# Fitting a nanobody to a PC4 domain

A glutamine sits among the isoleucines and leucines of this site, a polar side chain on a largely hydrophobic helical surface. It belongs to a transcriptional coactivator p15 (PC4) C-terminal domain-containing protein from unclassified Elusimicrobiota.

Target sequence: MPNGRREMTQDVLLVLNKEETGKSQYILRVVSWNKQKPKLEKRAFWKKEGEDEMKMSKIVGLNSNDIKIIIEKQEDILKALTQ

Starting nanobody: EVQLVESGGGLVQPGRSLTLSCAASGFTVSSSNMGWYRQAPGKQRELVALIVDDDTAYADSVKGRFTISRDNAKNSIYLQMNSLRPEDTALYYCAKFRDDDIASIFSGDNYWGQGTQVTVSS

Predicted structure:
Amino acid sequence: MPNGRREMTQDVLLVLNKEETGKSQYILRVVSWNKQKPKLEKRAFWKKEGEDEMKMSKIVGLNSNDIKIIIEKQEDILKALTQ
Amino acid sequence: EVQLVESGGGLVQPGRSLTLSCAASGFTVSSSNMGWYRQAPGKQRELVALIVDDDTAYADSVKGRFTISRDNAKNSIYLQMNSLRPEDTALYYCAKFRDDDIASIFSGDNYWGQGTQVTVSS
């Protein structure tokens, strides 16, 4: 553990959608943080100009397409939320 | 205190219509993301309709037959259910999602009502 801190882990259990706008990518997904109970989230990722690696940013709100995907895929989401 | 009270359920014949109401207190419906869920005996609770800002979405099984709406004057949401089928038989719940947590769509962290029974039988 660098600097005596525990590393954050993420297990992506389901990717429902990805939206790209400029330098940002928005991912609607089911994810488990630190092996904790899975949760549905929409999160922004961004790429600084001149860098290859996308960087994680904040949780963001739903758009109209997101709510259609959520209700359409609700059985898959529920399976992922229960592992 | 957030409270949700569903009403309008009943026993109806196939092909008929019902309107469910969800009266809210402790928050403003016009600024809240809400939905209708249903649970049939022996089945998991399923999402039927969502209203998020001005956008609505519906499960495929009810699309074209059900309509979710807000009545801001009565601080309520409705579910208009047309062309009812036996497979629509369920306990119907309204829910308020937490403002900053989309995970609440599928978690027990929602604010829920006690439900109203809809039975569609010939």

Residues are numbered sequentially along each chain, not by an antibody scheme. All structures and binding effects here are computed, not measured.

That glutamine is the target's Gln74. Of the binder's three variable loops, CDR3 reaches it through Phe106, while CDR2 lies along target Ser64, Ile67 and Ile71. Each step modifies the best design so far and is compared with it. Substitutions, always in the binder, carry forward only when the step ranks better.

## The helical face and neighboring strand

Problem 1: What does Ala59Leu, a larger hydrophobic side chain in CDR2, do?

Solution: It is predicted to improve binding and carries forward. Alanine rests against target Ile71, whereas leucine only grazes Ile71 and Gln74, so local packing does not explain the gain. A new hydrogen bond from binder Asp55 to the backbone of target Ser64 may contribute.

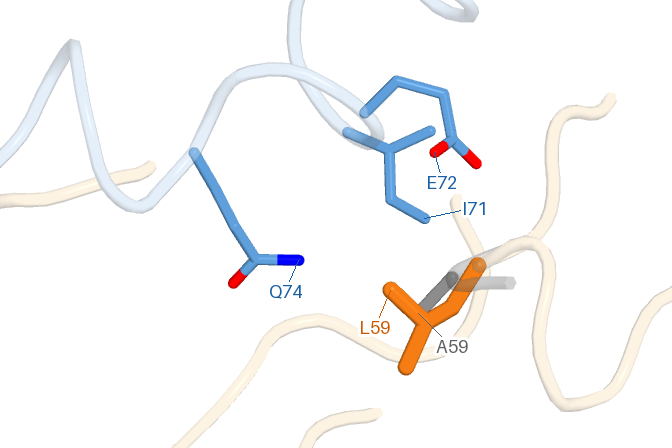
Ala59Leu, with the old side chain gray, the new one orange, and target Ile71, Glu72 and Gln74 blue. Here and below, any dashes link polar atoms that lie close in one sampled model; only those that persist from model to model count as bonds in the text.

Problem 2: How does Ile102Thr/Phe106Ile in CDR3 fare?

Solution: It ranks worse. Ile102 contacts target Leu40, Glu41 and Leu62, but threonine keeps only Leu40. At 106, isoleucine retains the helical contacts and loses Leu40. Both smaller side chains probably cover less surface, though their effects cannot be separated.

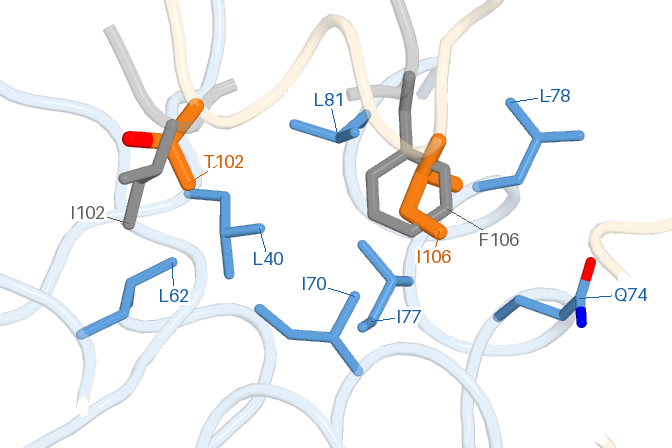
Ile102Thr/Phe106Ile with target Leu40, Leu62, Ile70 and Gln74.

Problem 3: What follows from Ile105Thr/Phe106Val, at adjacent CDR3 positions?

Solution: The pair is predicted to impair binding. Threonine only brushes target Ile70, where Ile105 sits firmly, and valine loses phenylalanine's reach to Leu40 and Ile70. New contacts elsewhere with target Ile71 and Leu81 apparently do not compensate.

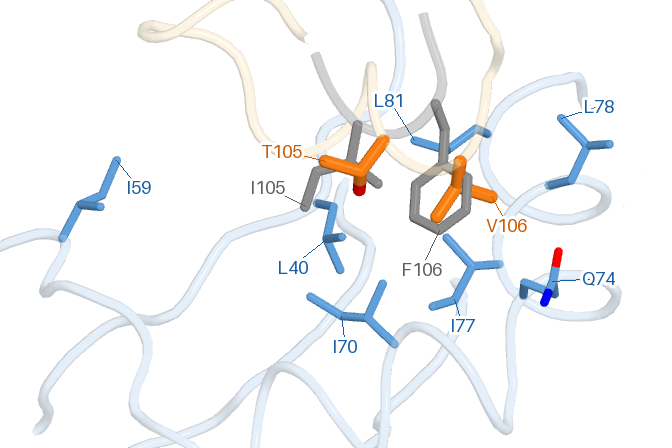
Ile105Thr/Phe106Val with target Leu40, Ile70, Ile77 and Leu81.

Problem 4: How does a more hydrophobic CDR3, Asp99Trp/Asp101Val/Ile102Trp, compare?

Solution: This design is predicted to bind worse. Trp102 meets the same target residues as isoleucine, and positions 99 and 101 have no lasting contact before or after. Replacing charges with greasy groups that find no new partner may be the cost.

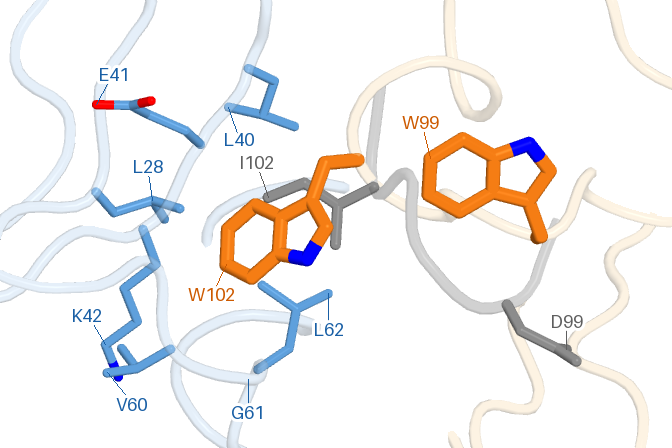
Asp99Trp/Ile102Trp with target Leu40, Glu41 and Leu62.

Problem 5: What does one extra carbon in CDR2, Val52Leu, change?

Solution: The design ranks worse. Either side chain lies against target Ile67, which binder Leu50 now also contacts, but binder Asp55 loses its hydrogen bond to Ser64. The longer side chain may nudge the loop out of place.

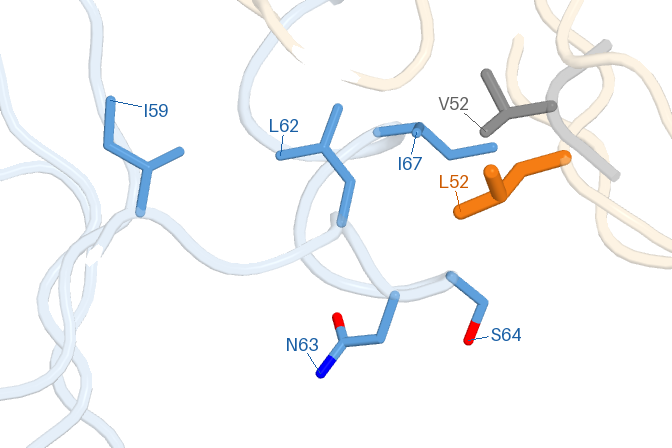
Val52Leu with target Leu62, Ser64 and Ile67.

Problem 6: What is the effect of Asn33Asp/Phe106Tyr, in CDR1 and CDR3?

Solution: It is predicted to impair binding severely. Tyrosine trades phenylalanine's packing against target Ile70 for a hydrogen bond to its backbone, and binder Asp55 loses its bond to Ser64. A hydroxyl may be costly to bury in this hydrophobic patch. Residue 33 makes no stable contact in either form, but its new charge could also matter.

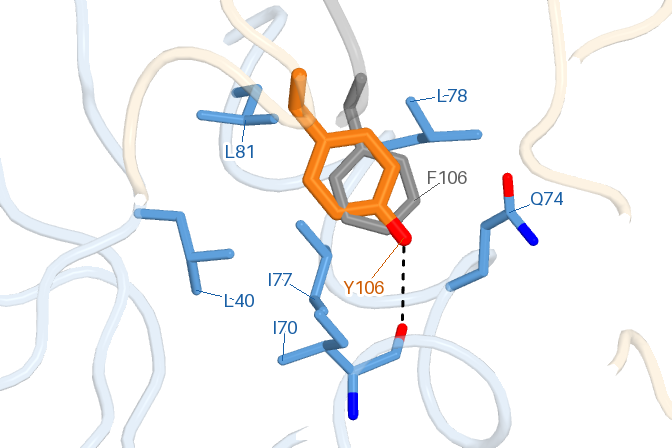
Phe106Tyr with target Leu40, Ile70, Gln74 and Leu78.

## Where the target's loop meets the helix

Problem 7: What happens when Asp55Leu removes a charge from CDR2?

Solution: Predicted binding is about the same, so Asp55 stays. Leucine cannot form aspartate's hydrogen bond to target Ser64, but it spreads over Asn63, Ser64 and Ile67. The exchange seems roughly even.

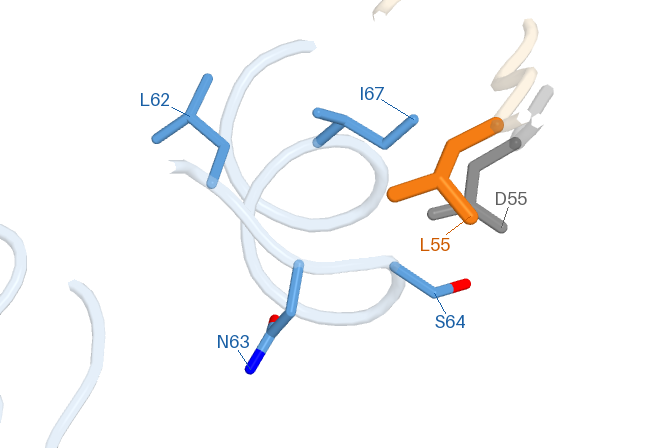
Asp55Leu with target Asn63, Ser64 and Ile67.

Problem 8: How does Phe97Tyr, at the base of CDR3, fare?

Solution: It ranks about level. Neither ring holds a steady contact with the target, which may explain the indifference. Binder Asp55 loses its hydrogen bond here too, suggesting that this bond is dispensable.

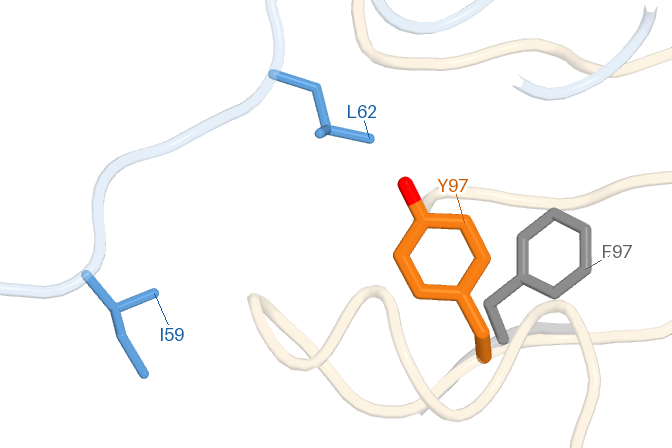
Phe97Tyr with target Ile59 and Leu62.

Problem 9: What comes of Asp55Ser/Tyr58Phe/Ile102Pro, across CDR2 and CDR3?

Solution: The ranking hardly moves. Serine stays against target Ser64 without the hydrogen bond, and either ring at 58 only skims target Ile71. Proline preserves isoleucine's contacts with Leu40, Glu41 and Leu62, so a compact nonpolar residue may suffice at 102.

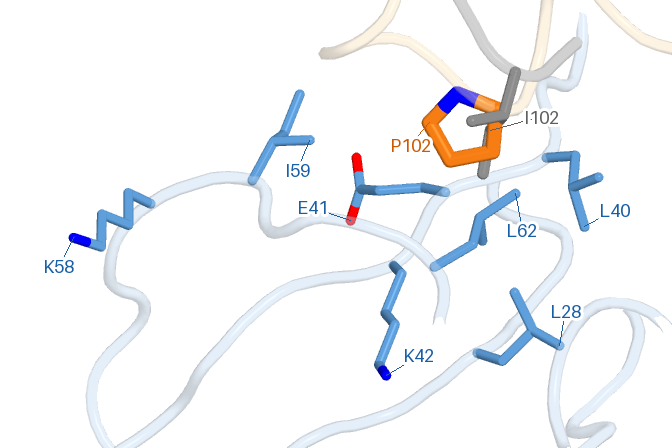
Ile102Pro with target Leu40, Glu41 and Leu62.

Problem 10: What does Leu50Met/Ala57Gly do in CDR2?

Solution: The design is predicted to bind better and becomes the best design so far. Leu50 only brushes target Ile67 and Ile70, whereas flexible methionine settles against Ile67 and Ile71. Glycine gives up alanine's packing against Ile67 and Lys68. Meanwhile, binder Leu59 engages Ile71, and binder Val52 and Phe97 reach target Ile59. Removing a methyl group may let the surfaces fit more closely, but neither substitution is tested alone.

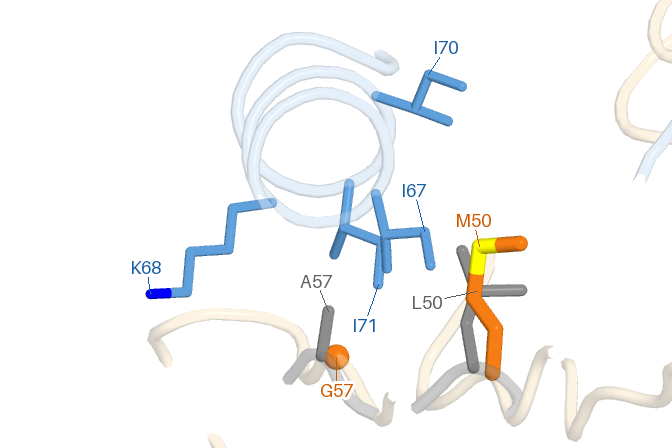
Leu50Met/Ala57Gly with target Ile67, Lys68, Ile70 and Ile71.

## Around target Leu40 and Ile59

Problem 11: What does a hydroxyl added to CDR3 by Ala103Ser change?

Solution: Predicted binding is essentially unchanged. Alanine lightly touches target Lys39 and Leu40, while serine hydrogen-bonds to the Leu40 backbone. Binder Asn33, Val52 and Phe97 lose their packing against target Ile59, possibly offsetting the new bond.

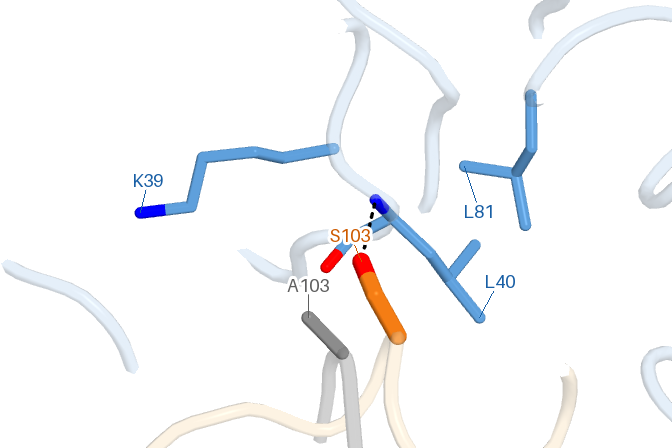
Ala103Ser with target Lys39, Leu40 and Leu81.

Problem 12: How does Phe97Ile, replacing a CDR3 ring with a branched chain, compare?

Solution: It ranks far worse. Phenylalanine leans on target Ile59 in this design, and isoleucine finds no partner. Binder Asn33 and Val52 also leave Ile59, and binder Asp99 loses a backbone hydrogen bond with it. Since the previous step sheds the same packing harmlessly, the lost bond or a changed loop shape is the likelier cause.

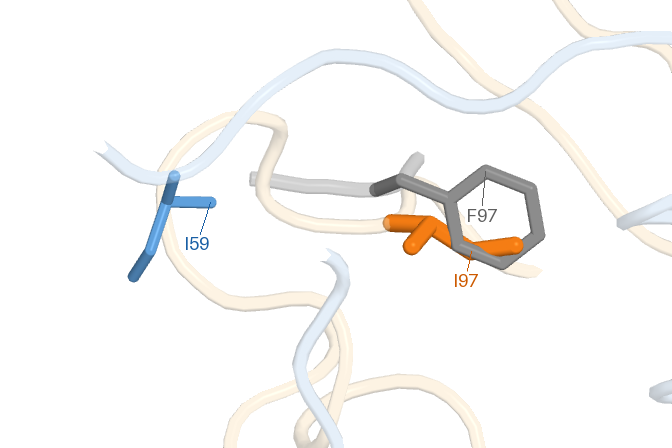
Phe97Ile with target Ile59.

Problem 13: What does Asp55Leu do now that CDR2 carries Met50 and Gly57?

Solution: It again ranks about the same and is set aside. Aspartate's contact with target Ser64 gives way to leucine's with Asn63 and Ile67, apparently of similar value.

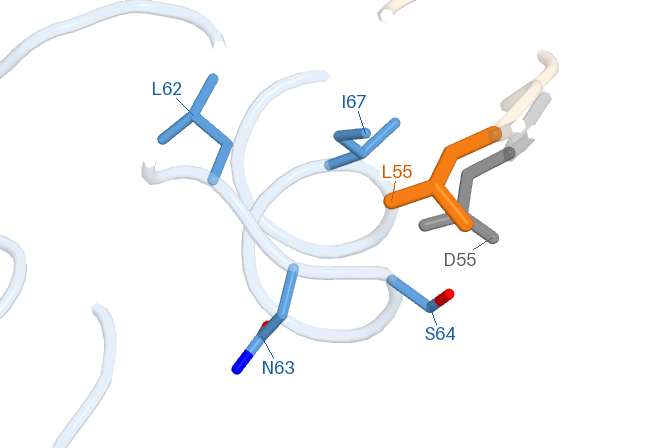
Asp55Leu with target Leu62, Asn63, Ser64 and Ile67.

Problem 14: How do the aromatics of Val52Trp/Ala103Tyr fare in CDR2 and CDR3?

Solution: They are predicted to impair binding. Tryptophan keeps target Ile67 and exchanges Ile59 for Leu62, while tyrosine firms up contact with Lys39. Binder Asn33, Phe97 and Asp99 all lose their hold on target Ile59, so the added bulk may displace neighboring loops.

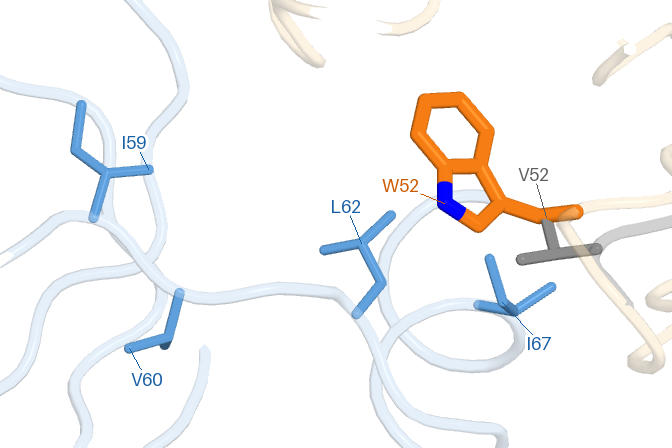
Val52Trp with target Ile59, Leu62 and Ile67.

## The surface shared by CDR2 and CDR3

Problem 15: What follows from Gly57Ile/Asp99Phe, in CDR2 and CDR3?

Solution: The design is predicted to bind far worse. Gly57 lies lightly against target Ile67 and Ile71, and Asp99 bonds to the backbone of target Ile59, but the variant cannot be placed reliably. Crowding at 57 is plausible, though no contacts confirm it.

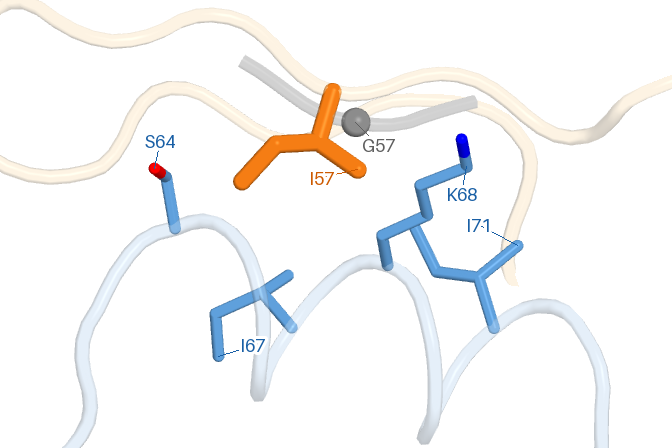
Gly57Ile with target Ile67, Lys68 and Ile71.

Problem 16: What is the effect of Ile102His/Phe106Leu in CDR3?

Solution: The pair ranks worse. Histidine keeps target Leu62 and bonds to the Val60 backbone, but abandons target Leu40, Glu41, Ser57 and Ile59. Leucine loses phenylalanine's contacts with Leu40, Leu78 and Leu81. The new bond probably cannot repay so much lost packing.

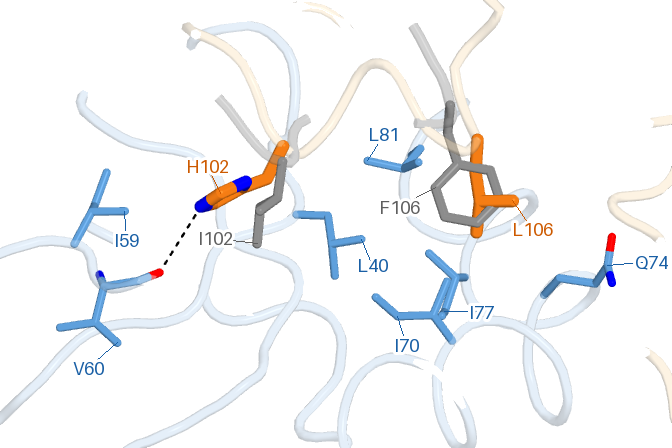
Ile102His/Phe106Leu with target Leu40, Val60, Ile70 and Leu81.

Problem 17: How does Met50Leu/Asp55Leu/Ser104Tyr, spanning CDR2 and CDR3, compare?

Solution: It is predicted to improve binding, and all three substitutions carry forward. Leu50 covers target Ile67 and Ile71 as methionine does, and residue 55 moves from Ser64 to Asn63 and Ile67. Neither serine nor tyrosine at 104 engages the target steadily, and packing around target Ile59 recedes. These contacts leave the gain unexplained. Asp55Leu alone is neutral, so the other substitutions or the combination presumably matter.

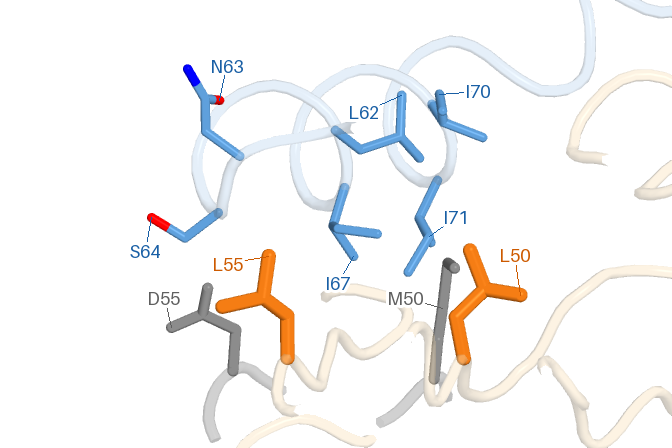
Met50Leu/Asp55Leu with target Asn63, Ile67 and Ile71.

Problem 18: What happens when Leu50Phe/Ala103Val/Ile105Trp enlarges side chains in both loops?

Solution: The design ranks far worse. Leu50 contacts target Ile67 and Ile71, Ala103 meets Lys39, and Ile105 meets Ile70, but their replacements yield no dependable model of the complex. They may overfill space that is already occupied.

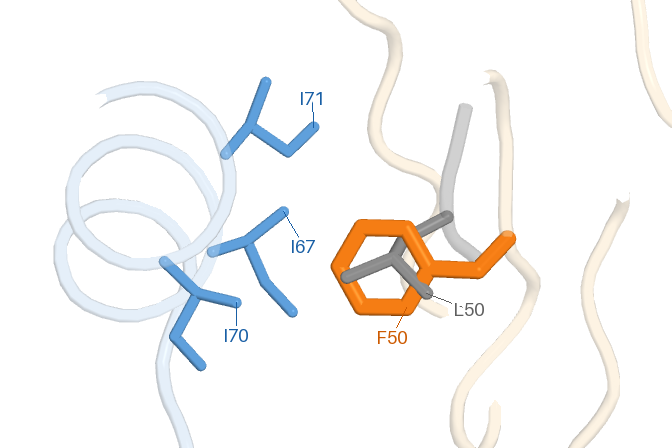
Leu50Phe with target Ile67, Ile70 and Ile71.

Problem 19: What does Phe97Ile/Asp100Asn/Ala103Ser do in CDR3?

Solution: Predicted binding stays about level, and the substitutions are not kept. Positions 97 and 100 lack stable contacts before and after, and serine, like alanine, rests on target Lys39. Phe97Ile may be tolerated here because this design no longer uses Phe97 against target Ile59, although its companions could also compensate.

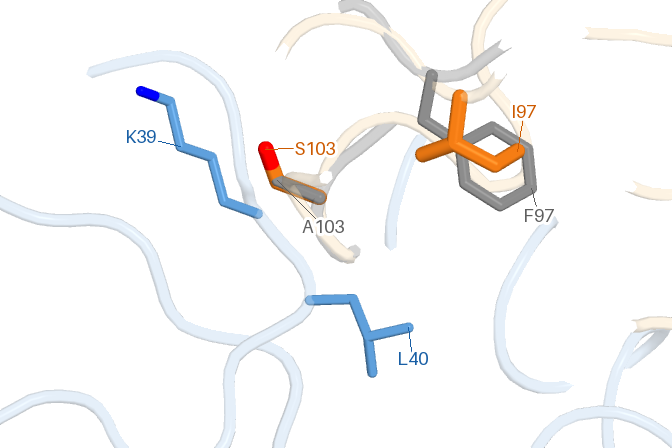
Phe97Ile/Ala103Ser with target Lys39 and Leu40.

## The whole interface

The best design overall comes from step 17 and carries Asp55Leu/Ala57Gly/Ala59Leu/Ser104Tyr, with position 50 back to leucine. It ranks far better than the start, and its interface is predicted with confidence.

Final nanobody: EVQLVESGGGLVQPGRSLTLSCAASGFTVSSSNMGWYRQAPGKQRELVALIVDDLTGYLDSVKGRFTISRDNAKNSIYLQMNSLRPEDTALYYCAKFRDDDIAYIFSGDNYWGQGTQVTVSS

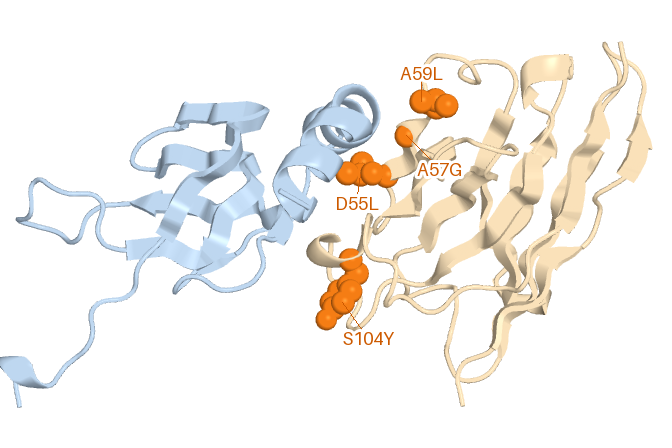
The final complex, with the target pale blue, the binder pale orange, and side chains that differ from the start as orange spheres.

The predictions favor a closely fitted hydrophobic surface. In CDR3, Phe106 spans target Ile70, Gln74, Ile77, Leu78 and Leu81, and every design replacing it ranks worse, although always with another substitution present. Ile105 helps cover Ile70, while position 102 seems to suit a compact nonpolar side chain against target Glu41 and Leu62.

Over target Ile67 and Ile71, the favored binder has leucines at 47 and 59, leucine or methionine at 50, valine at 52 and a tiny residue at 57. Position 55 accepts polar or nonpolar side chains, and 103 accepts alanine or serine. Phe97 appears worth keeping while it contacts target Ile59.

The predictions discourage shrinking Phe106 or giving it a hydroxyl, and adding bulk at 50, 52, 57 or 105, though only Val52Leu shows this in isolation. They give little reason to trade existing hydrophobic packing for a new hydrogen bond.